# A minibinder for a Pseudomonas DUF4123 protein

A tyrosine in one of the target's strands is the landmark of this site: the starting binder rests a helix against it and also pairs with its backbone. The target is a DUF4123 domain-containing protein from Pseudomonas, possibly just one domain of it. All structures and effects described here come from calculations, with no experiment behind them.

Target sequence: MEDTGVPAYYWALLIDGSDRDSFQALIESSFILTHERSFNELPVSQYENAQNNQHLICLISTREFNAVTVRLVTNSTDFLEAIQRQRFAVPPPWIAFEGYNPAWWGTQLQGAQGYYNDQYFLPFFTGLSEAEKRAYYARYTVTQEWAASLALIGDE

Starting binder, 65 residues: SKEAFKKAFIEIAIIALEILIKEFDKGEDFKDFPKFDPFSGPTIIPINEEFKKKLKEKIKKYKKQ

A model of the two together, with the target as the first chain:
């Protein structure tokens, strides 16, 4: 395919299962479902807003991090901005990796922990104000040990 | 045209999703795609010519399997 100037953006989000319906409502505020298929038993949904030639293809997985991964491709910058304004919380490390020792949580994480931290958690967590961090900790019932480990991220 | 745009969009989107899922399932990192900086905020990756080039390379890799 020659470059037709088709603008498209890829985004992978990790959200709380309790936020799945809110995310779906956000999709449906702008788009209509036009097609459905499967990859490896994961649903892949195609959405359209024909009025402004906007498209969204969305794949949802519950296979990793005890959470909902949304992988999407869209040409709708308005939709991307709407997602950003919702500020869906990323489930914390003690949810994503039950039983992980908080004393070992650090910036040199590898494997699945490193991917989760670099791709999802740090971009979200470092953008929170102190008041927002307190609300986040309350929502997810942080332990003192986890709060201490995460405080080291904010010591800059 | 709107139909040509839609066809091109769907094609690249499906290919990107397939390849990225296969890379994740195999445990390979995403170092071949535009670099992620966790202190720059959420990562939204443009599917530009560099990205498409990487997709073509991955497609060839998986066809040999």
């Amino acid at each position: 395919m020659e470059d037709t100037g088709v603008p498209a953006y890829y985004w992978a989000l990790l959200i709380d299962g309790s936020d799945r319906d809110s995310f779906q409502a956000l999709i449906e505020s702008s788009f209509i479902l036009t097609h459905e298929r499967s990859f490896n038993e994961l649903p892949v949904s195609q959405y359209e807003n024909a009025q402004n030639n906007q498209h969204l293809i969305c794949l949802i997985s519950t296979r990793e991090f005890n959470a909902v991964t949304v992988r999407l491709v869209t040409n709708s910058t308005d939709f991307l901005e709407a997602i950003q304004r919702q500020r869906f919380a990323v489930p914390p490390p003690w949810i994503a990796f039950e039983g992980y020792n908080p004393a070992w949580w650090g910036t040199q994480l590898q494997g699945a922990q490193g991917y989760y931290n670099d791709q999802y958690f740090l971009p979200f967590f470092t953008g929170l104000s102190e008041a927002e961090k307190r609300a986040y900790y309350a929502r997810y019932t942080v332990t003192q040990e986890w709060a201490a480990s995460l405080a080291l991220i904010g010591d800059e | 045209s709107k139909e040509a745009f839609k066809k091109a969009f769907i094609e690249i989107a499906i290919i990107a999703l397939e390849i990225l899922i296969k890379e994740f399932d195999k445990g390979e990192d995403f170092k071949d795609f535009p670099k992620f900086d966790p202190f720059s905020g959420p990562t939204i990756i443009p599917i530009n010519e560099e990205f498409k080039k990487k997709l073509k390379e991955k497609i060839k890799k998986y066809k040999k399997q």

The binder has two helices joined by a long loop. The first helix lies across target strand residues, including I57, V73 and the landmark Y10. The loop passes the target's helical surface around Y115 and then runs alongside target residues A8 to W11. Each trial makes replacements in the working design, the best binder so far, and is compared with it.

## The long loop and the end of the first helix

Trial 1 combines I45T and I47L and is predicted to bind worse. These loop residues form backbone hydrogen bonds with target Y10 and A8, respectively, and I47 also nestles against target Y9, Y10 and V73. The variant cannot be placed reliably, so its contacts offer no explanation. The starting binder remains the working design.

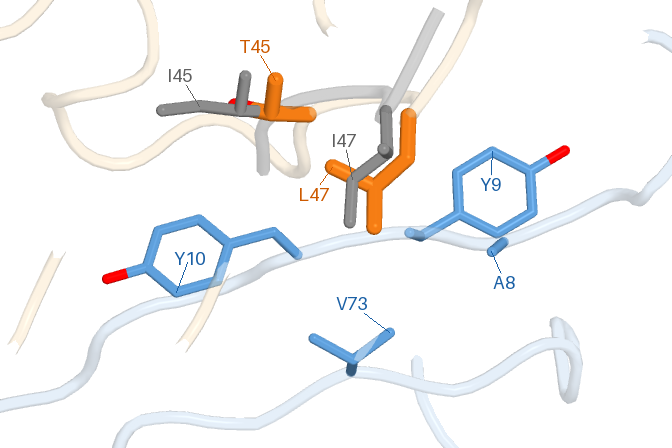
I45T and I47L near target A8, Y9, Y10 and V73, with old side chains gray, new ones orange and target residues blue. In every panel, a dashed line is a polar contact in that particular model; some don't hold up in repeat predictions, and the text doesn't count them.

Trial 2, with I21V and F33Y, is predicted to bind far better. In the first helix, the smaller valine keeps the isoleucine's contacts with target L59 and R71 and adds target F39. In the loop, F33 has no lasting partner, whereas Y33 lies against target G111, G114 and Y115 and hydrogen-bonds to target D118. Tyrosine plausibly suits this surface by offering both a ring and a hydroxyl, though the credit cannot be divided between the replacements. Both enter the working design.

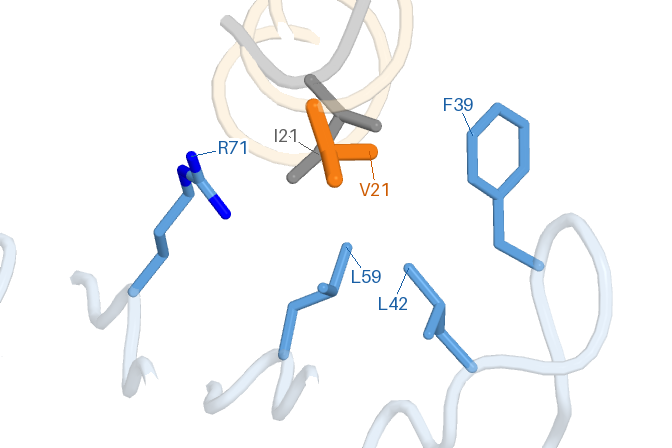
I21V beside target F39, L42, L59 and R71.

With the loop replacements F30I and P42Y, trial 3 is predicted to bind much worse. F30 fits among target F65, G111, A112 and Y115, while I30 reaches only target Q119. Position 42 touches target P123 either way. Losing the ring at 30 is a likely cost, although removing a proline may also reshape the loop. Neither is kept.

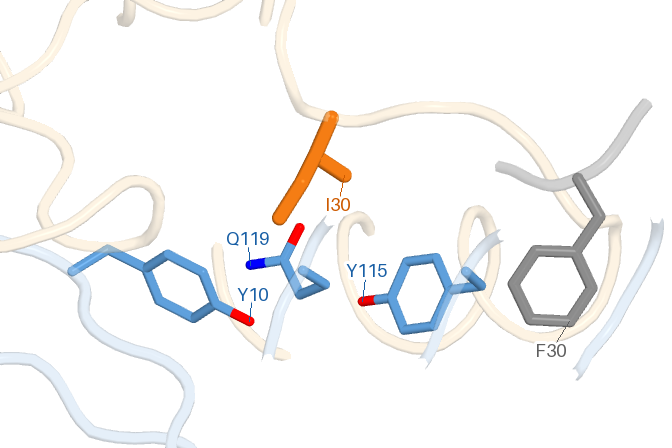
F30I with target Y10, Y115 and Q119, the old binder overlaid on the new pose.

Trial 4 introduces G41P and N48D, both in the loop, and is predicted to bind better. G41 gives up a backbone hydrogen bond to target Q119, and neither new residue has a steady partner. Nearby, binder P34 takes up a backbone hydrogen bond to that glutamine and binder F36 gains target D118 and L122, while Y33 loses its hydrogen bond. Proline may steady a useful loop shape, but its effect is not separated from the aspartate's. Both are carried forward.

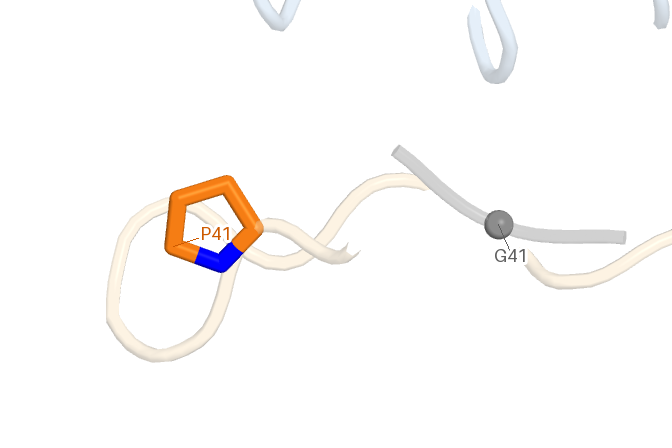
G41P, with the old binder overlaid on the new pose and no target residue near enough to draw.

## The first helix against the strands

For trial 5, F9R and F24N, the prediction is much worse binding. F9 occupies a largely nonpolar patch formed by target V6, A8, H55, I57 and V73 to N75. Arginine instead makes a salt bridge to target D3 and a hydrogen bond to the backbone of target V6. Farther along the helix, N24 trades a ring's contacts with target E64, F65 and Y115 for a hydrogen bond to E64. The polar bonds apparently cannot repay the lost packing, and the pair is dropped.

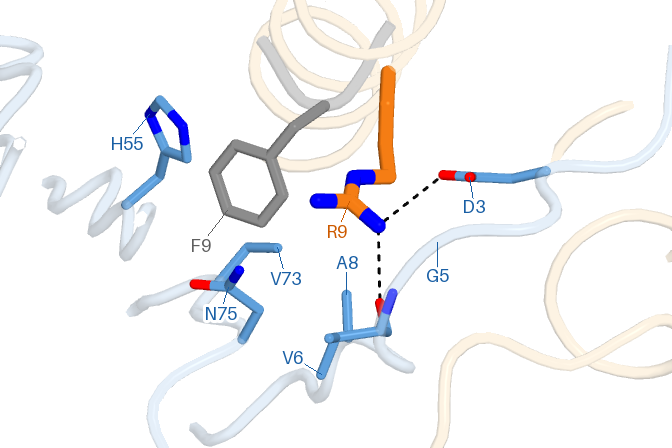
F9R with target D3, V6, A8, H55, V73 and N75.

Trial 6 pairs I14Y with L17I and is predicted to bind far worse. Y14 keeps target R37 and I57 and adds a hydrogen bond to target Q46. I17 holds target I57 and V73 and gains V44, but loses the leucine's contacts with Y10, L59, R71 and L72. Branching close to the backbone may fit this spot poorly, though the bulky tyrosine could also shift the helix. The working design stands.

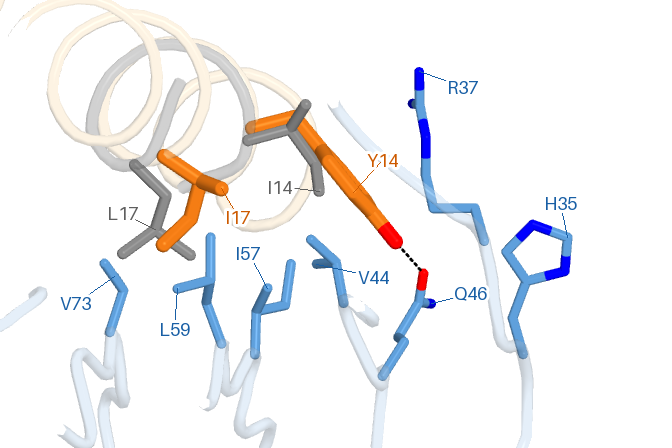
L17I and I14Y among target R37, V44, Q46, I57, L59 and V73.

## Charged positions and their neighbors

In trial 7, I47L and K52V give a design predicted to bind much worse. L47 retains the isoleucine's partners and its backbone bond to target A8. In the second helix, valine removes the salt bridge from K52 to target D3 and finds no substitute. That is the clearer loss, but a subtler misfit of leucine remains possible. Both are discarded.

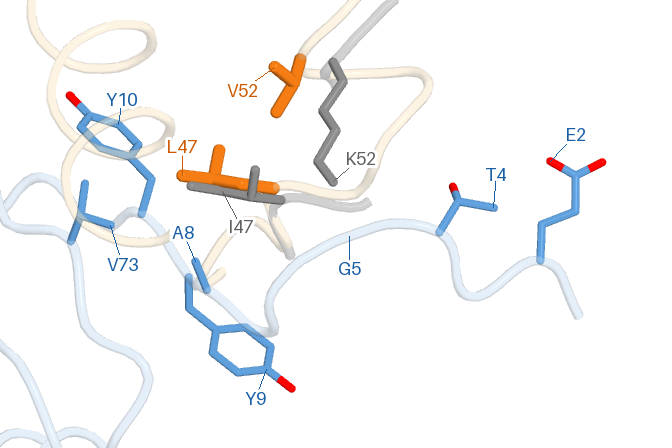
I47L and K52V near target E2, T4, A8, Y9, Y10 and V73.

Far worse binding is predicted for trial 8, E18L with K35D. Helix position 18 touches target F39 as either residue. In the loop, K35 forms a salt bridge with target D118, which aspartate cannot make and might repel. Binder P34 also loses its bond to target Q119. Y33 regains its hydrogen bond to target D118, but that does not rescue the pair, which is rejected.

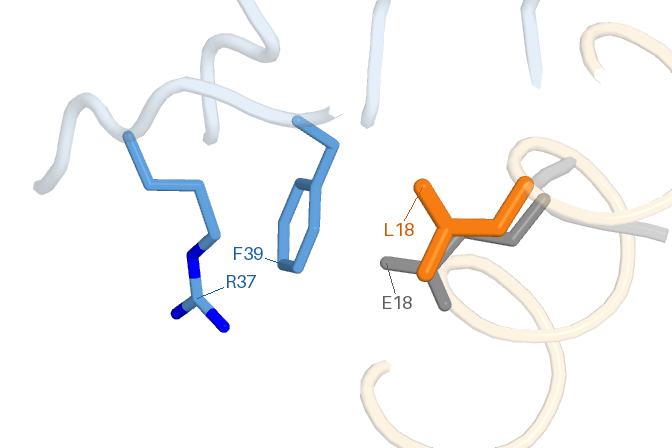
E18L beside target R37 and F39.

Trial 9 makes T43E and K52V, and the result is predicted to bind much worse. Loop position 43 only grazes target Y10 and W11, before and after. V52 again forfeits the salt bridge to target D3, and binder K35 loses its own to target D118. The recurrence suggests that the lysine at 52 matters, although V52 is never tested alone. Neither replacement stays.

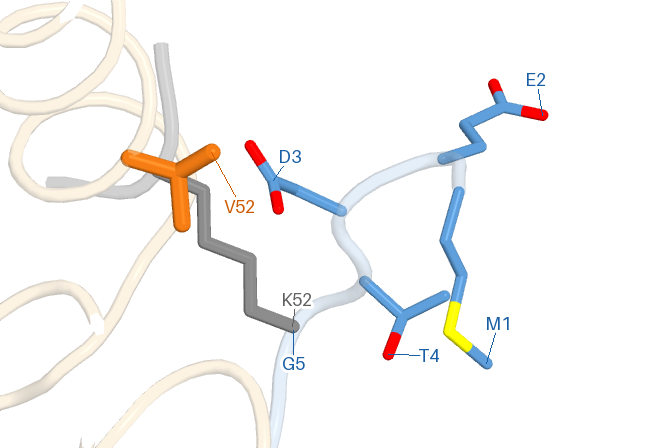
K52V next to target residues M1 to G5.

K6L and I10M, in trial 10, are predicted to bind far worse. In the first helix, K6 forms a salt bridge with target E48 and leans on target H55, while I10 touches target I57. Leucine cannot pair with an acid, and methionine is more flexible than isoleucine. With no dependable model of this complex, either explanation is conjecture. The working design is unchanged.

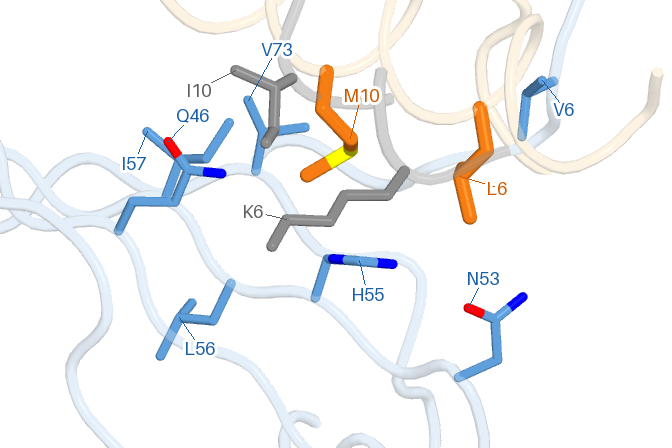
I10M and K6L near target Q46, N53, H55, I57 and V73.

## The nonpolar face and the strand pairing

Trial 11 carries K2L and A13F and is predicted to bind much worse. K2, at the start of the first helix, touches target N53, and A13 sits close against target I57 and V73. A ring may not fit where a methyl group does, but the variant's placement is too uncertain to show a clash. The pair is set aside.

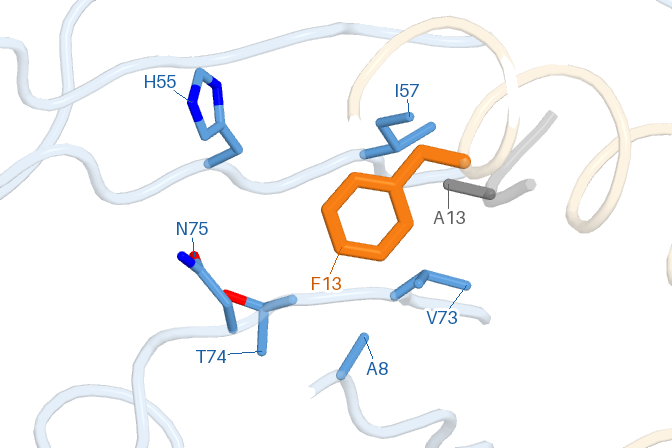
A13F facing target A8, H55, I57, V73, T74 and N75.

The loop replacements of trial 12, F36Q and I45F, are predicted to bind far worse. F36 covers target D118, L122, P123 and T126, and I45 pairs with the backbone of target Y10. Glutamine is more polar than the ring it replaces, and a ring at 45 might disturb the pairing. No trustworthy pose emerges to distinguish these ideas, and neither replacement is adopted.

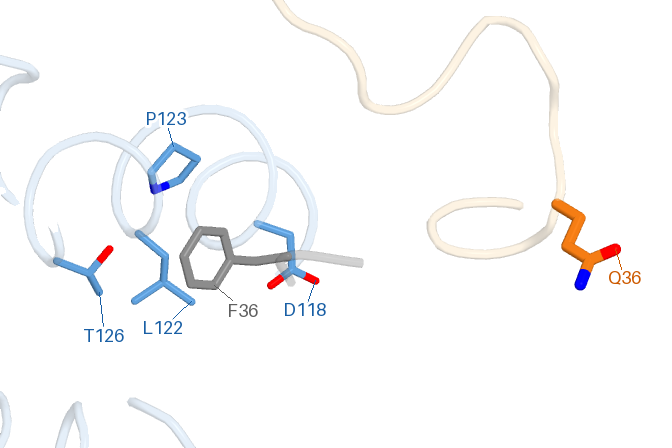
F36Q with target D118, L122, P123 and T126, the variant overlaid on the earlier design's pose.

With A13G and L17F in the first helix, trial 13 is predicted to bind much worse. Glycine has only faint contact with target I57 and V73, and it tends to destabilize helices. F17 keeps the leucine's partners and adds target V44 and C58, yet binder I14 loses target I57 and binder V21 loses target R71. The larger ring may displace its neighbors. Both are dropped.

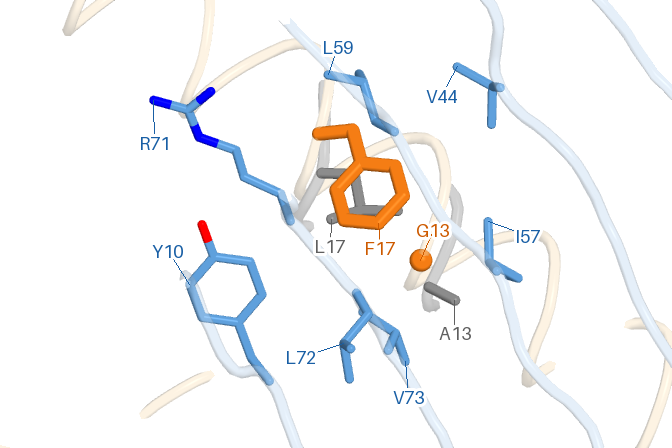
L17F and A13G among target Y10, V44, I57, L59, R71, L72 and V73.

Trial 14 tests F9K and L55Y, with far worse binding predicted. Like arginine before it, K9 abandons the patch around target I57 and V73 for a salt bridge to target D3, and binder F5 and A13 lose contacts too. In the second helix, Y55 lacks the leucine's contact with target M1. The parallel with trial 5 suggests that position 9 needs nonpolar bulk. Neither is retained.

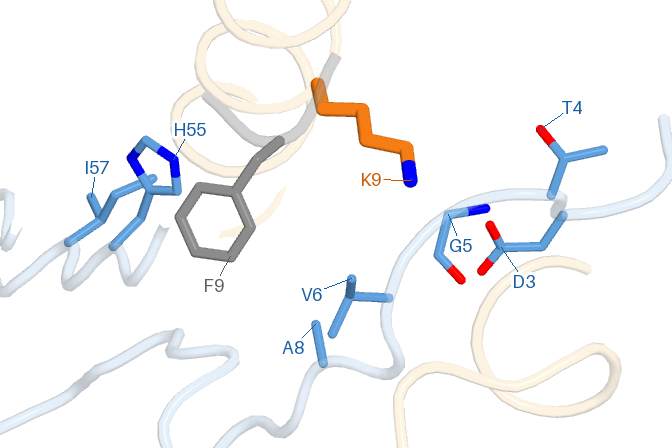
F9K with target D3, V6, A8, H55 and I57.

Much worse binding is predicted for F5Q and P46S in trial 15. F5, early in the first helix, rests against target V6, N53, H55 and N75, and loop residue P46 meets target Y9. Both substitutes are more polar, and serine also frees the backbone. The variant has no reliable placement, so the cause is unresolved. The pair is rejected.

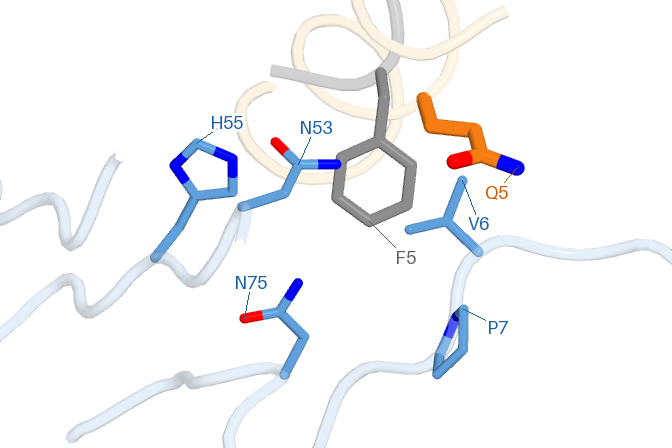
F5Q near target V6, P7, N53, H55 and N75.

Trial 16 brings together L17I and I45T and is predicted to bind far worse. T45 preserves the loop's backbone bond to target Y10. I17 again loses target Y10, R71 and L72, and binder F9 and I10 slip off target I57. Together with trial 6, this points to a poor fit for isoleucine at 17, without clearing the threonine. The working design stays as it is.

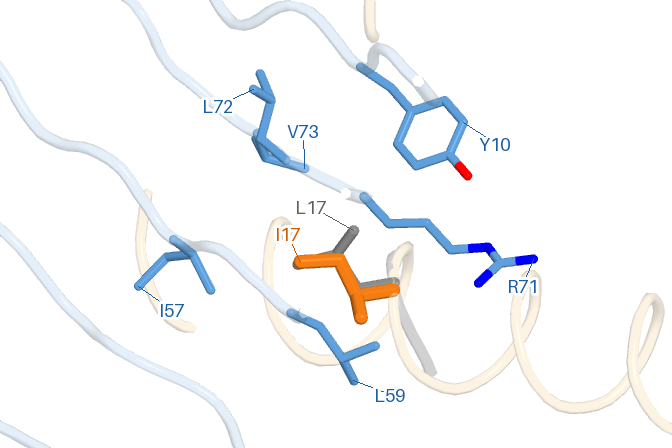
L17I with target Y10, I57, L59, R71, L72 and V73.

## Around target Y10 and the helical surface

Trial 17, L20A with F36I, is predicted to bind about as well as the working design. In the first helix, alanine still reaches target Y10. In the loop, I36 loses the ring's hold on target D118, L122, P123 and T126, while new contacts appear elsewhere, including binder V21 with target L42 and binder Y33 with target Q110. F36 thus seems dispensable in this combination, which cautions against blaming it alone for trial 12. The pair is not carried forward.

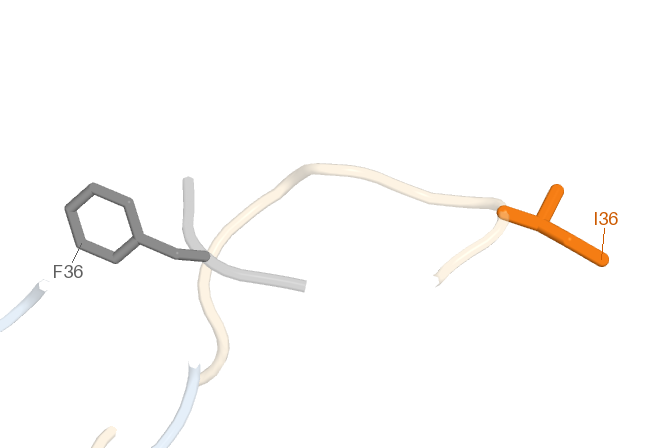
F36I, with the old binder overlaid on the new pose and no target residue within drawing distance.

For T43V and I47W, trial 18 predicts much worse binding. T43 only brushes target Y10 and W11, whereas I47 sits against target A8 to Y10 and V73, where the loop pairs with the target's backbone. Tryptophan may be too large there, though no credible pose is available to confirm it. Both are discarded.

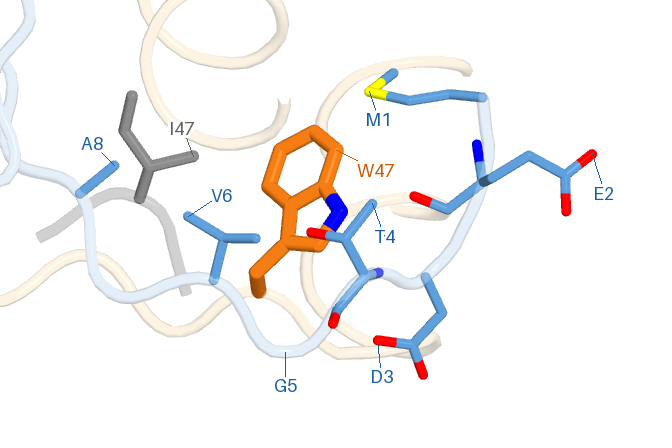
I47W near target residues M1 to V6 and A8, the variant overlaid on the earlier design's pose.

Trial 19 puts L17A and E18F in the first helix and is predicted to bind far worse. Alanine keeps just a trace of contact with target L59, giving up the leucine's reach to target Y10, I57 and R71 to V73. F18 touches target F39, as glutamate does. The emptied space at 17 is the likelier cause, though both nonpolar substitutes at 18 also appear only in poorer designs. Neither is kept.

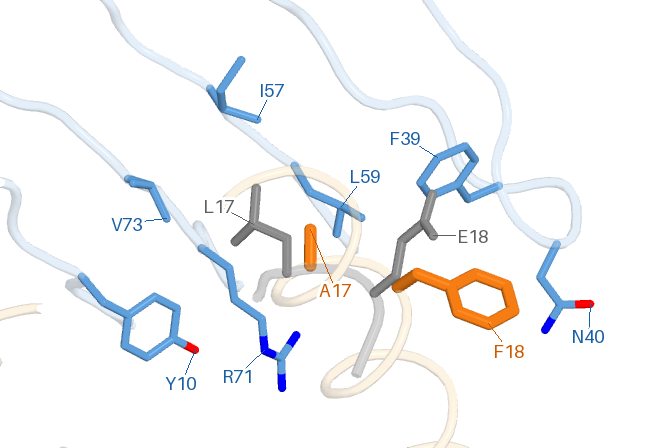
L17A and E18F with target Y10, F39, I57, L59, R71 and V73.

## What the target wants from a binder

The best design is the one from trial 4, carrying I21V, F33Y, G41P and N48D. It has a confidently modelled interface and is predicted to bind far better than the starting binder.

Final binder: SKEAFKKAFIEIAIIALEILVKEFDKGEDFKDYPKFDPFSPPTIIPIDEEFKKKLKEKIKKYKKQ

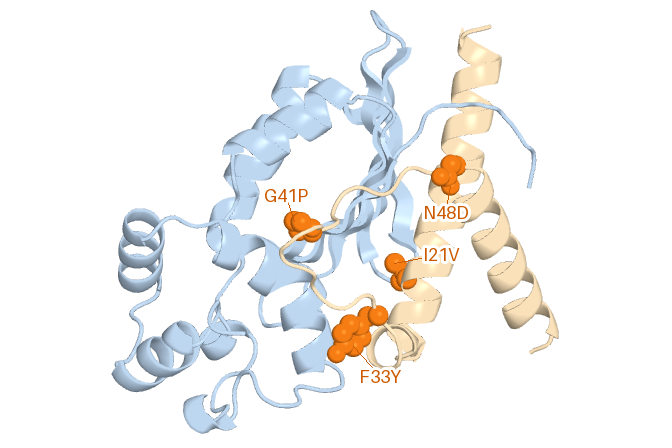
The final complex, with the target pale blue, the binder pale orange and side chains that differ from the start as orange spheres.

Replacements come in pairs throughout, so preferences at single positions are inferences. On the first helix, the predictions favor a closely fitted nonpolar face over target I57 and V73: an aromatic ring at 9, alanine at 13 and leucine at 17, flanked by F5, V21 and F24. Designs with a charge at 9, glycine or a ring at 13, or isoleucine, phenylalanine or alanine at 17 all fare much worse.

In the loop, they favor F30 and Y33 against the surface around target Y115, the combination of P41 and D48, and isoleucines at 45 and 47 where the backbone pairs with target Y10 and A8. Positions 20 and 36 appear more forgiving. At the edges, they favor lysines at 6, 35 and 52, facing target E48, D118 and D3. The changes to avoid are removing those charges, crowding the closely packed positions, and trading nonpolar packing for a new hydrogen bond or salt bridge.